# Fitting a minibinder to a bacterial aspartic protease

An arginine sits on a strand of this target, a lone positive charge flanked by a tyrosine and a phenylalanine in the binding site. The target is a retroviral-like aspartic protease family protein from a Phycisphaerae bacterium, and its partner is a 74-residue minibinder. Nothing here is measured: every structure and outcome comes from a prediction model.

Target sequence: MGHIYADVTIRSAVGSKKAWTGRMLVDTGATDTFVPAGVLRKLGIKPVGRRGYEMADGTEHVLPFGVGVIEIHGEITGGSLVFAGEQDEPLLGVTVLESVGFWVDPRGERLIPRPPKLK

Starting binder: RIRRLPPNPLADFLQTAAALRRFMRDEFRRFLRRVRRNGPSREDIREFLKLVRGARRFFRNLLRDFLRALEARQ

Modelled complex:
């Protein structure tokens, strides 16, 4: 209770037949989105850079990242995806979450769409 | 909890921005090939525009995080 999950679909390109759909823990304390490396490899998402991280347990890692298509509730973005360990829980970070136009409910129980911008 | 180690924020921003730019260029080319092969479709156009909007938001967040990192170092 108190943890939020989202059903996320990831592809290497719009219209690609290969897709991964799974539940991702919404982690508002994480800037980046983390996906087990095997998932990204099977989709054909290639590493295009590397970034260093300090994990919640204090350990330090340098991890590759790539870019892919990420879909949540019919909204689509292109965003970076970090190649995480095979046993790591997939984590949905703030930059991807906000780019598809969702917010966390203030009680932390669900995702809610952003209101339309006012002029 | 999980945070980026304090690398060169400019290099990190430029690396990620360049990766996103290349990705969007490739997606645009893919979209144009579909239009040439099959003609424009309302669904293909709508889906591509969704991607563009999302990628623009992602870039804005990337830029925001970079600028905040610069402010924190002053």
């Amino acid at each position: 209770m108190g943890h939020i999950y989202a059903d996320v679909t990831i592809r290497s390109a719009v219209g690609s037949k290969k897709a991964w759909t799974g539940r991702m823990l919404v982690d508002t304390g994480a800037t980046d989105t983390f996906v087990p490396a095997g998932v990204l490899r099977k989709l054909g998402i290639k590493p295009v850079g590397r970034r260093g991280y300090e994990m919640a347990d204090g350990t330090e890692h340098v991890l590759p990242f790539g870019v892919g298509v990420i879909e949540i509730h019919g909204e689509i973005t292109g965003g970076s995806l970090v190649f995480a360990g095979e046993q790591d829980e997939p984590l949905l970070g703030v930059t991807v979450l906000e780019s598809v136009g969702f917010w966390v409910d203030p009680r932390g129980e669900r995702l809610i769409p952003r209101p339309p911008k006012l002029k | 909890r999980i945070r980026r180690l304090p690398p060169n924020p400019l290099a990190d921003f430029l690396q990620t921005a360049a990766a996103l730019r290349r990705f969007m260029r490739d997606e645009f080319r893919r979209f144009l090939r579909r239009v040439r092969r099959n003609g424009p479709s309302r669904e293909d156009i709508r889906e591509f525009l969704k991607l563009v909007r999302g990628a623009r938001r992602f870039f804005r967040n990337l830029l925001r995080d970079f600028l905040r990192a610069l402010e924190a170092r002053q």

That arginine is target Arg51. The binder lays a short strand beside it, runs one helix past target Phe65 and Val67, and rests a second against target Ile76 to Ser80 and Thr95. Substitutions always refer to the binder, and each variant is built on, and compared with, the best design so far.

## The helices and the strand's tip

Arg34 only grazes target Val14, while Lys50 touches target Ile76 and hydrogen-bonds to the backbone of target Gly74. Is a variant with Arg34 to Lys and Lys50 to Val likely to gain or lose affinity?

It is predicted to lose a great deal. Lys34 stays peripheral, and Val50 keeps the Ile76 contact without the hydrogen bond. Valine's branched side chain may suit this helix poorly, though neither substitution is tested alone.

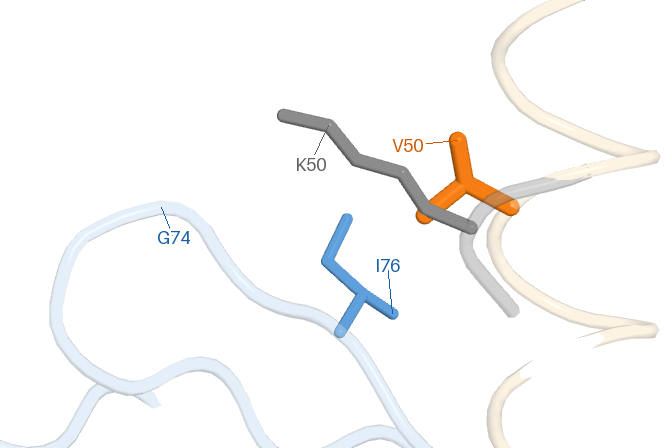
Lys50 to Val beside target Gly74 and Ile76, with the old side chain gray, the new one orange and target residues blue. Each close-up shows one of several predicted models, with close polar atoms joined by dashes; the discussion ignores those that don't recur across predictions.

Gln15 lies against target Gly49 and Phe65 and hydrogen-bonds to the backbone of target Arg50; Arg30 touches target Ala13. Can Gln15 to Met with Arg30 to Leu out-bind the best design so far?

No, the model calls a tie. Met15 keeps the packing without the hydrogen bond, and Leu30 hardly reaches Ala13, suggesting that neither lost interaction is essential.

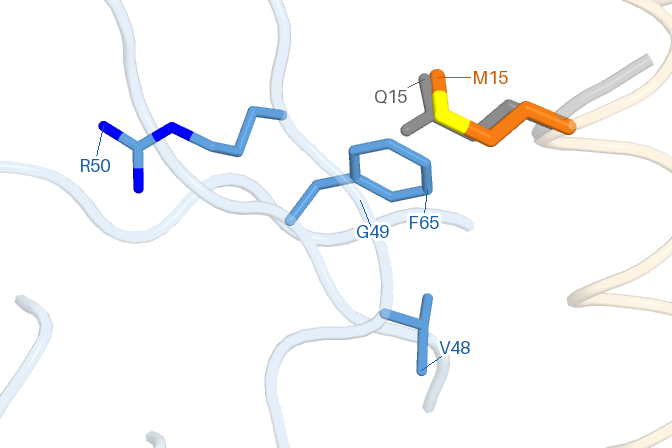
Gln15 to Met near target Gly49, Arg50 and Phe65.

Arg1 skims target Gly29 and Glu54 to Ala56. Is Arg1 to His a good idea or a bad one?

Neither, really: predicted binding holds steady. His1 makes a backbone hydrogen bond with target Ala56, which needs no particular side chain.

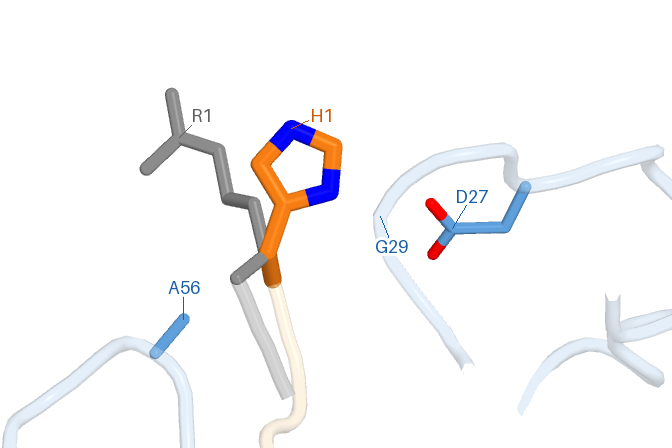
Arg1 to His near target Asp27, Gly29 and Ala56.

Phe23 rests across target Val67, Gly68 and Val69. Which way does Phe23 to Leu shift affinity?

Upward, by prediction, and this becomes the best design so far. Leu23 touches Val69, while binder Ala19, Leu20 and Glu27 gain contacts with target Val67, Gly78 and Val14, respectively. Removing the bulky ring probably lets the helix settle against this shallow surface.

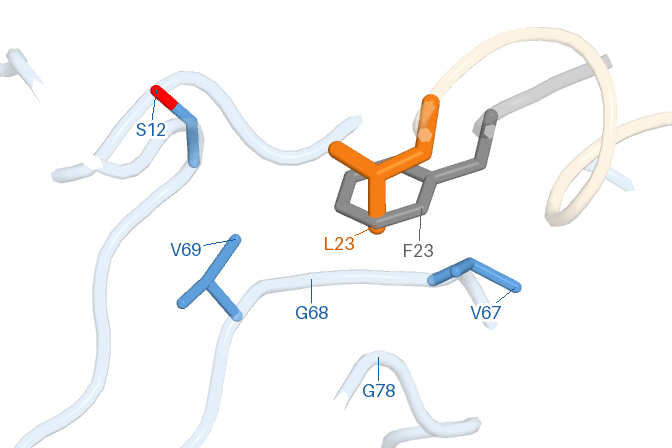
Phe23 to Leu over target Val67, Gly68 and Val69.

Arg1 now has the backbone bond to target Ala56. Arg4 forms a salt bridge with target Asp32 and touches target Tyr53 and the like-charged Arg51. Is binding lower or higher after Arg1 to His and Arg4 to Lys?

It is computed to be essentially the same. His1 retains the backbone bond, and Lys4 reproduces both the attraction and the likely repulsion.

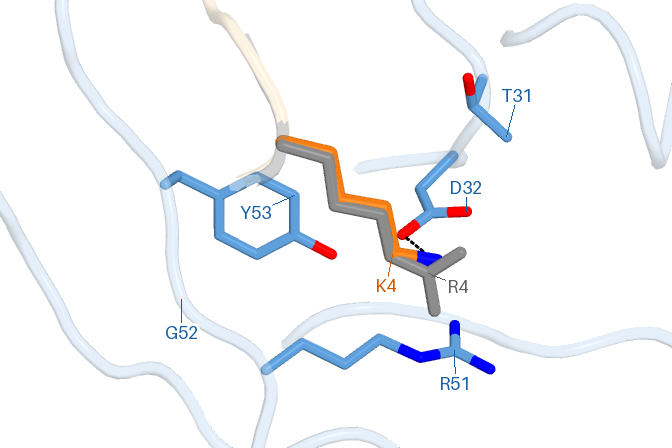
Arg4 to Lys among target Asp32, Arg51 and Tyr53.

## The central face and its strand neighbor

Ala55 scarcely reaches target Thr77 and Gly78, and Asn61 currently hydrogen-bonds to target Glu98. What do Ala55 to Thr and Asn61 to Leu do to affinity?

They raise it in the model, and both are carried forward. Thr55 fits against Gly78 and hydrogen-bonds to its backbone, while its own backbone bonds to Thr77. Leu61 leans on target Thr95, and binder Leu20 gains target Val67 and Gly79. A glycine leaves room for a small hydroxyl-bearing neighbor, but either substitution could supply the gain.

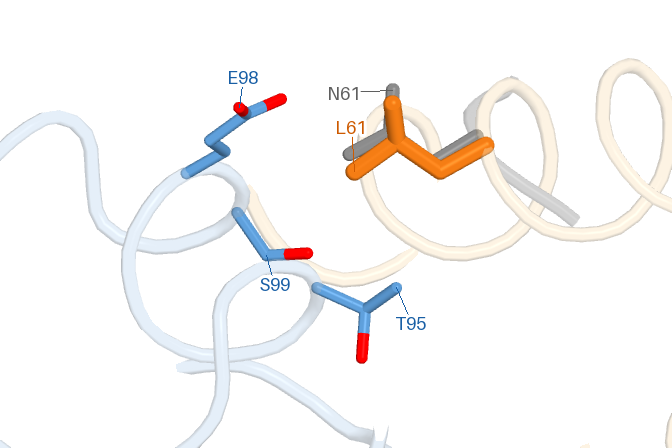
Asn61 to Leu near target Thr95, Glu98 and Ser99.

Arg4 still pairs with target Asp32 beside Arg51 and Tyr53. Is Arg4 to Lys alone likely to gain or lose affinity?

Likely neither; predicted affinity holds. Lysine keeps the salt bridge, so arginine's broader charged tip seems to offer nothing special.

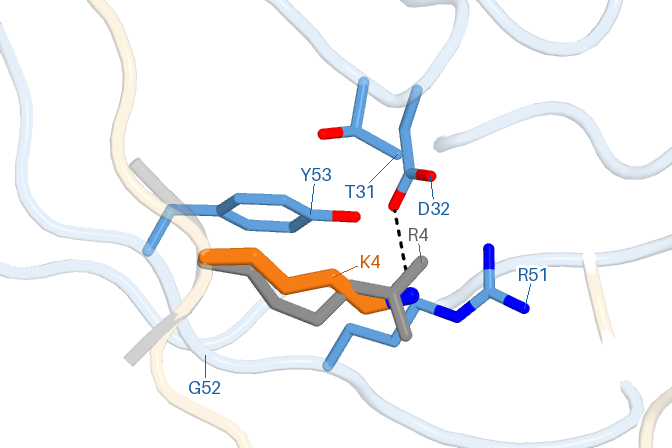
Arg4 to Lys beside target Asp32, Arg51 and Tyr53.

Leu23 touches target Val69, Thr55 bonds to target Thr77 and Gly78, and Leu61 meets target Thr95. Can Leu23 to Ile, Thr55 to Ala and Leu61 to Ile together out-bind the best design so far?

No, the variant is predicted to fall short. Ile23 shifts to target Val67 and Gly68, Ala55 gives up the hydrogen bonds, and Ile61 touches Thr95 and target Glu98. Binder Leu20 loses target Val67 and Gly78. The central fit may be loosened, though no single substitution can be blamed.

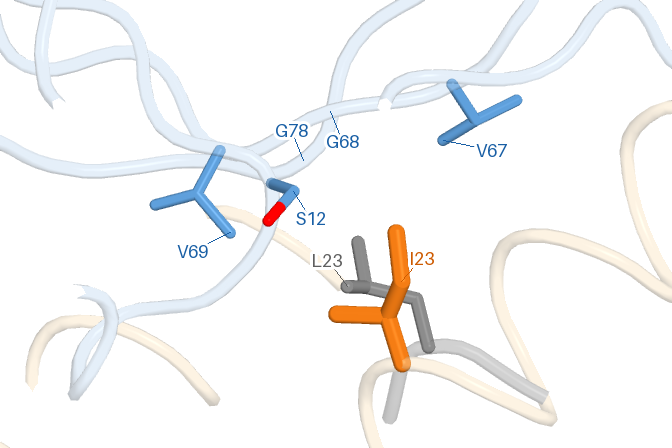
Leu23 to Ile over target Val67, Gly68 and Val69.

Leu20 covers target Val67, Gly78 and Gly79. Is Leu20 to Ile good or bad for binding?

Neither, according to the model. Ile20 covers the same residues, so this patch apparently accepts either hydrophobic shape.

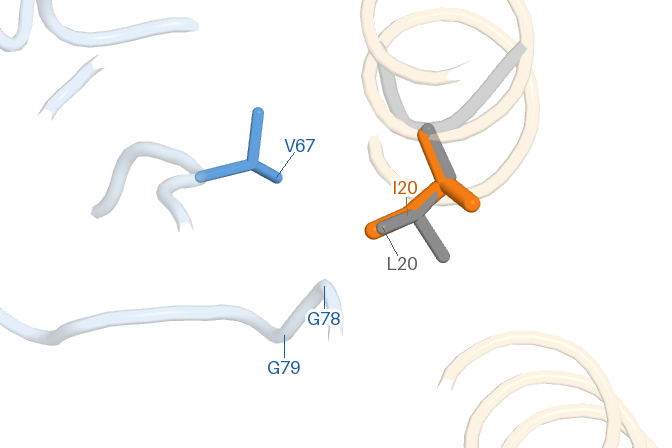
Leu20 to Ile against target Val67, Gly78 and Gly79.

## Charges around the rim

Arg53 makes only glancing contact with target Glu75 at this stage. In which direction does Arg53 to Glu move affinity?

In neither; it is expected to stay put. Glu53 just brushes target Pro116. Tolerance of a charge reversal suggests that this side chain mostly faces solvent.

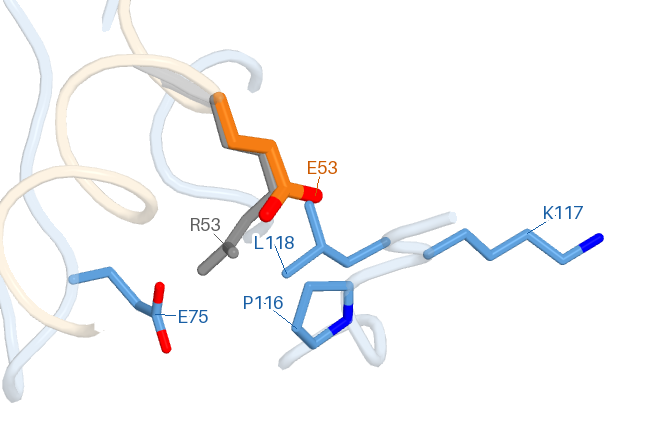
Arg53 to Glu near target Glu75, Pro116 and Lys117.

Arg1 bonds to target Ala56, Arg4 to target Asp32, and Lys50 to the backbone of target Gly74. Is binding lower or higher with Arg1 to His, Arg4 to Lys and Lys50 to Leu?

The prediction is about level. His1 and Lys4 preserve their bonds, while Leu50 trades its hydrogen bond for contact with target Ile76. That bond therefore looks dispensable, and its loss alone probably doesn't explain the earlier Val50 variant.

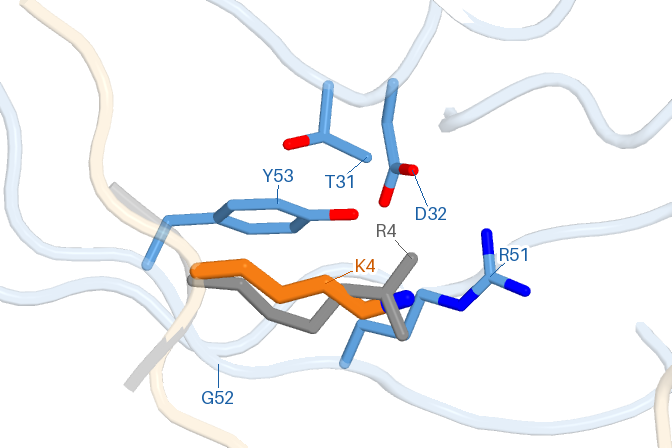
Arg4 to Lys with target Asp32, Arg51 and Tyr53.

Arg4 sits among target Asp32, Arg51 and Tyr53, and Arg30 now rests on target Val14 and Gly15. What do Arg4 to Gln and Arg30 to Lys do to affinity?

They leave computed affinity alone. Gln4 keeps only Tyr53, and Lys30 hydrogen-bonds to the Val14 backbone. Losing the salt bridge may be offset by relieving the repulsion from Arg51.

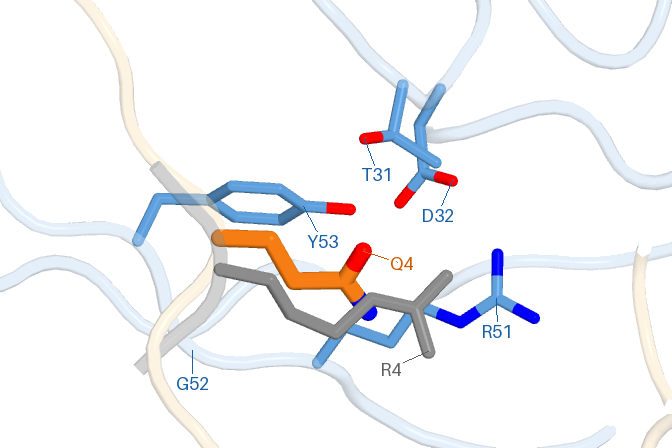
Arg4 to Gln near target Asp32, Arg51 and Tyr53.

Arg22 grazes target Val48, while Leu51 nestles against target Ile76 and Thr77. Is Arg22 to Tyr with Leu51 to Lys likely to gain or lose affinity?

A loss is predicted. Tyr22 finds no lasting partner, Lys51 retains only Ile76, and binder Glu27 lets go of target Val14. Putting a charge on a hydrophobic patch is the likelier cause, although the pair is not separated.

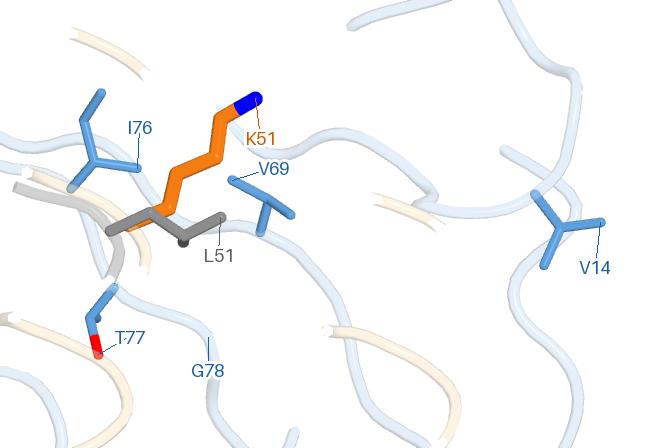
Leu51 to Lys near target Val14, Ile76 and Thr77.

## The strand, loops and helix edges

Leu5 shares a backbone hydrogen bond with target Gly52 and lies over it and target Tyr53, Glu54 and Glu60. Can Leu5 to Phe out-bind the best design so far?

No, it ties in the model. Phe5 keeps all of this except Glu54, suggesting room for a ring but no reward for one.

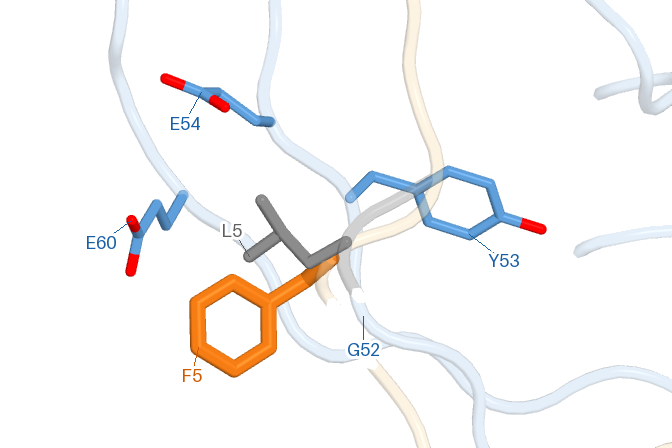
Leu5 to Phe over target Gly52, Tyr53, Glu54 and Glu60.

Pro6 and Ser41 have no consistent target partners; Glu27 touches target Ala13 and Val14 and hydrogen-bonds to the latter's backbone. Are Pro6 to Ile, Glu27 to Ala and Ser41 to Arg a good idea or a bad one?

A good one: predicted affinity rises, and all three are kept. Ile6 brushes target Arg51, Ala27 still touches Val14, and Arg41 stays clear of the target. Binder Ile2 also gains target Ala30. Removing a charge beside valine might help, but the contacts don't clearly explain the gain.

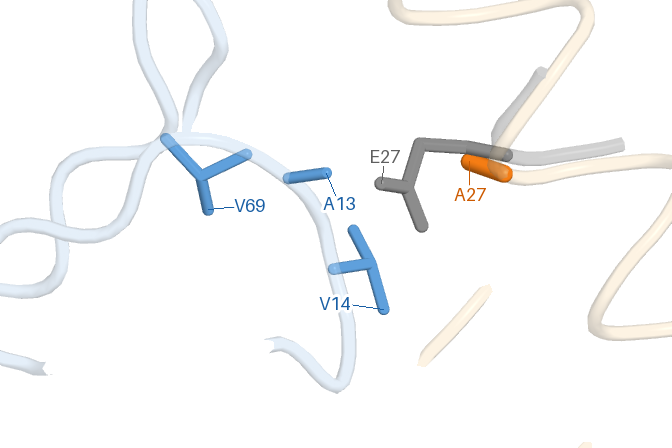
Glu27 to Ala near target Ala13, Val14 and Val69.

Arg4 contacts target Asp32 and Tyr53, Asn8 has no regular partner, and Leu20 covers target Val67 and Gly78. Which way do Arg4 to Lys, Asn8 to Asp and Leu20 to Ile shift affinity?

Neither way, the model says. Lys4 keeps the salt bridge, Asp8 stays unengaged, and Ile20 adds target Gly79. The chemistry facing the target changes little, which may explain the tie.

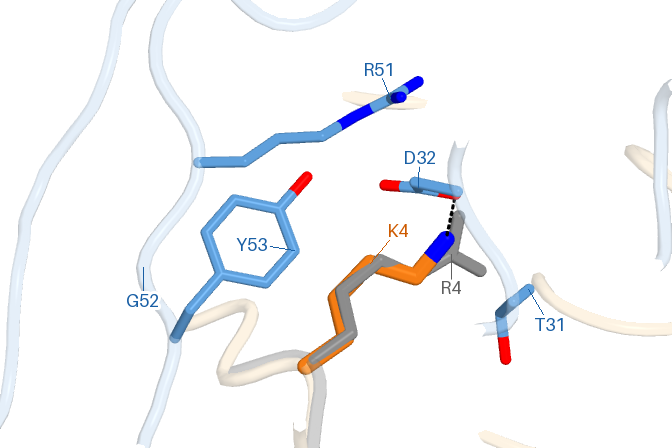
Arg4 to Lys next to target Asp32, Arg51 and Tyr53.

Arg1 holds target Ala56 through its backbone. Is binding lower or higher after Arg1 to Ala?

Predicted binding is essentially unchanged. Ala1 makes the same bond, so the long side chain appears unnecessary.

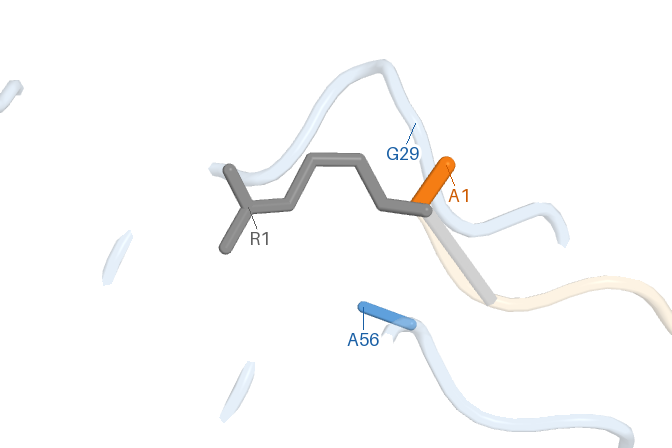
Arg1 to Ala beside target Gly29 and Ala56.

Arg4 and Asp12 form salt bridges with target Asp32 and Arg51, respectively, and Lys50 bonds to target Gly74. What do Arg4 to Tyr, Asp12 to Gln and Lys50 to Tyr do to affinity?

They reduce it, by prediction. Tyr4 touches Asp32 and target Tyr53, Gln12 touches Arg51, and Tyr50 meets target Ile76, but the original bonds vanish. Binder Ile2 also loses its hold on target Gly29 and Ala30. Since other variants tolerate neutral residues at 4 and 50, tyrosine's bulk or the lost Asp12 charge may be responsible.

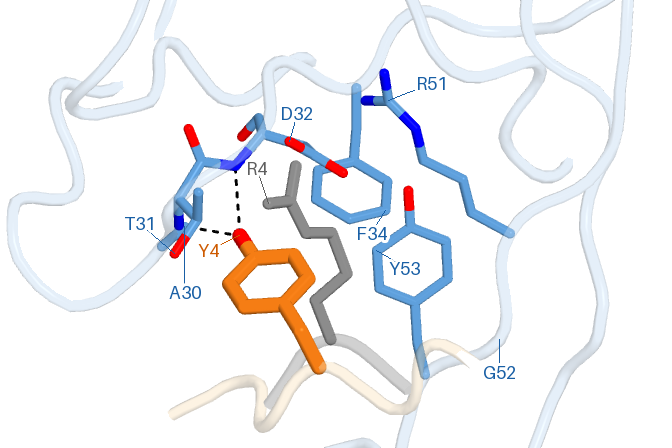
Arg4 to Tyr among target Ala30, Asp32, Arg51 and Tyr53.

## What this target wants

The best design overall carries Ile6, Leu23, Ala27, Arg41, Thr55 and Leu61. It is predicted to bind far better than the start, with a confidently modelled interface.

Final binder: RIRRLIPNPLADFLQTAAALRRLMRDAFRRFLRRVRRNGPRREDIREFLKLVRGTRRFFRLLLRDFLRALEARQ

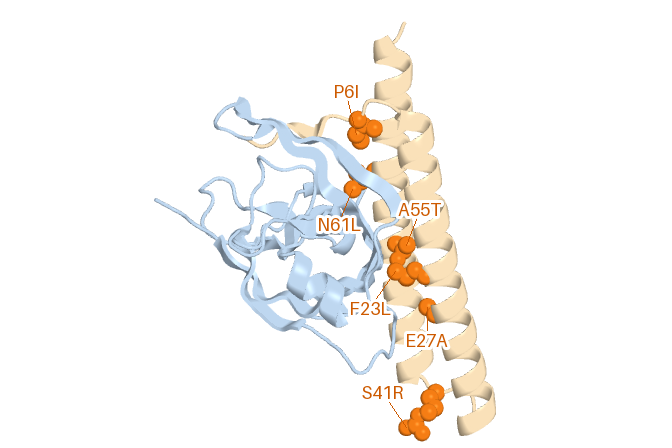
The final complex, with the target pale blue, the binder pale orange and side chains that differ from the start as orange spheres.

The predictions favor a short binder strand paired through its backbone with target Gly52, Glu54 and Ala56. Side chains at 1, 4 and 5 have some latitude, while Asp12 is worth keeping opposite target Arg51. Ile2, against target Phe34, Tyr53 and Met55, and Phe58, against target Gly79, Ser80, Thr95 and Ser99, look like hydrophobic anchors, though neither is varied.

In the center, the model prefers medium-sized hydrophobic side chains: leucine or isoleucine at 20 and leucine at 23, over target Val67 to Val69 and Gly78. The clearest single lesson is to choose leucine over phenylalanine at 23. Supported only in combination are Leu51 on target Ile76, Thr55 bonding to the target Gly78 backbone, Leu61 on target Thr95 and a small Ala27 beside target Val14.

Charges at 1, 30 and 53 appear negotiable. The predictions counsel against valine at 50, lysine at 51, and tyrosines at 4 and 50 combined with a neutral residue at 12, although each of these warnings comes from a variant with more than one substitution.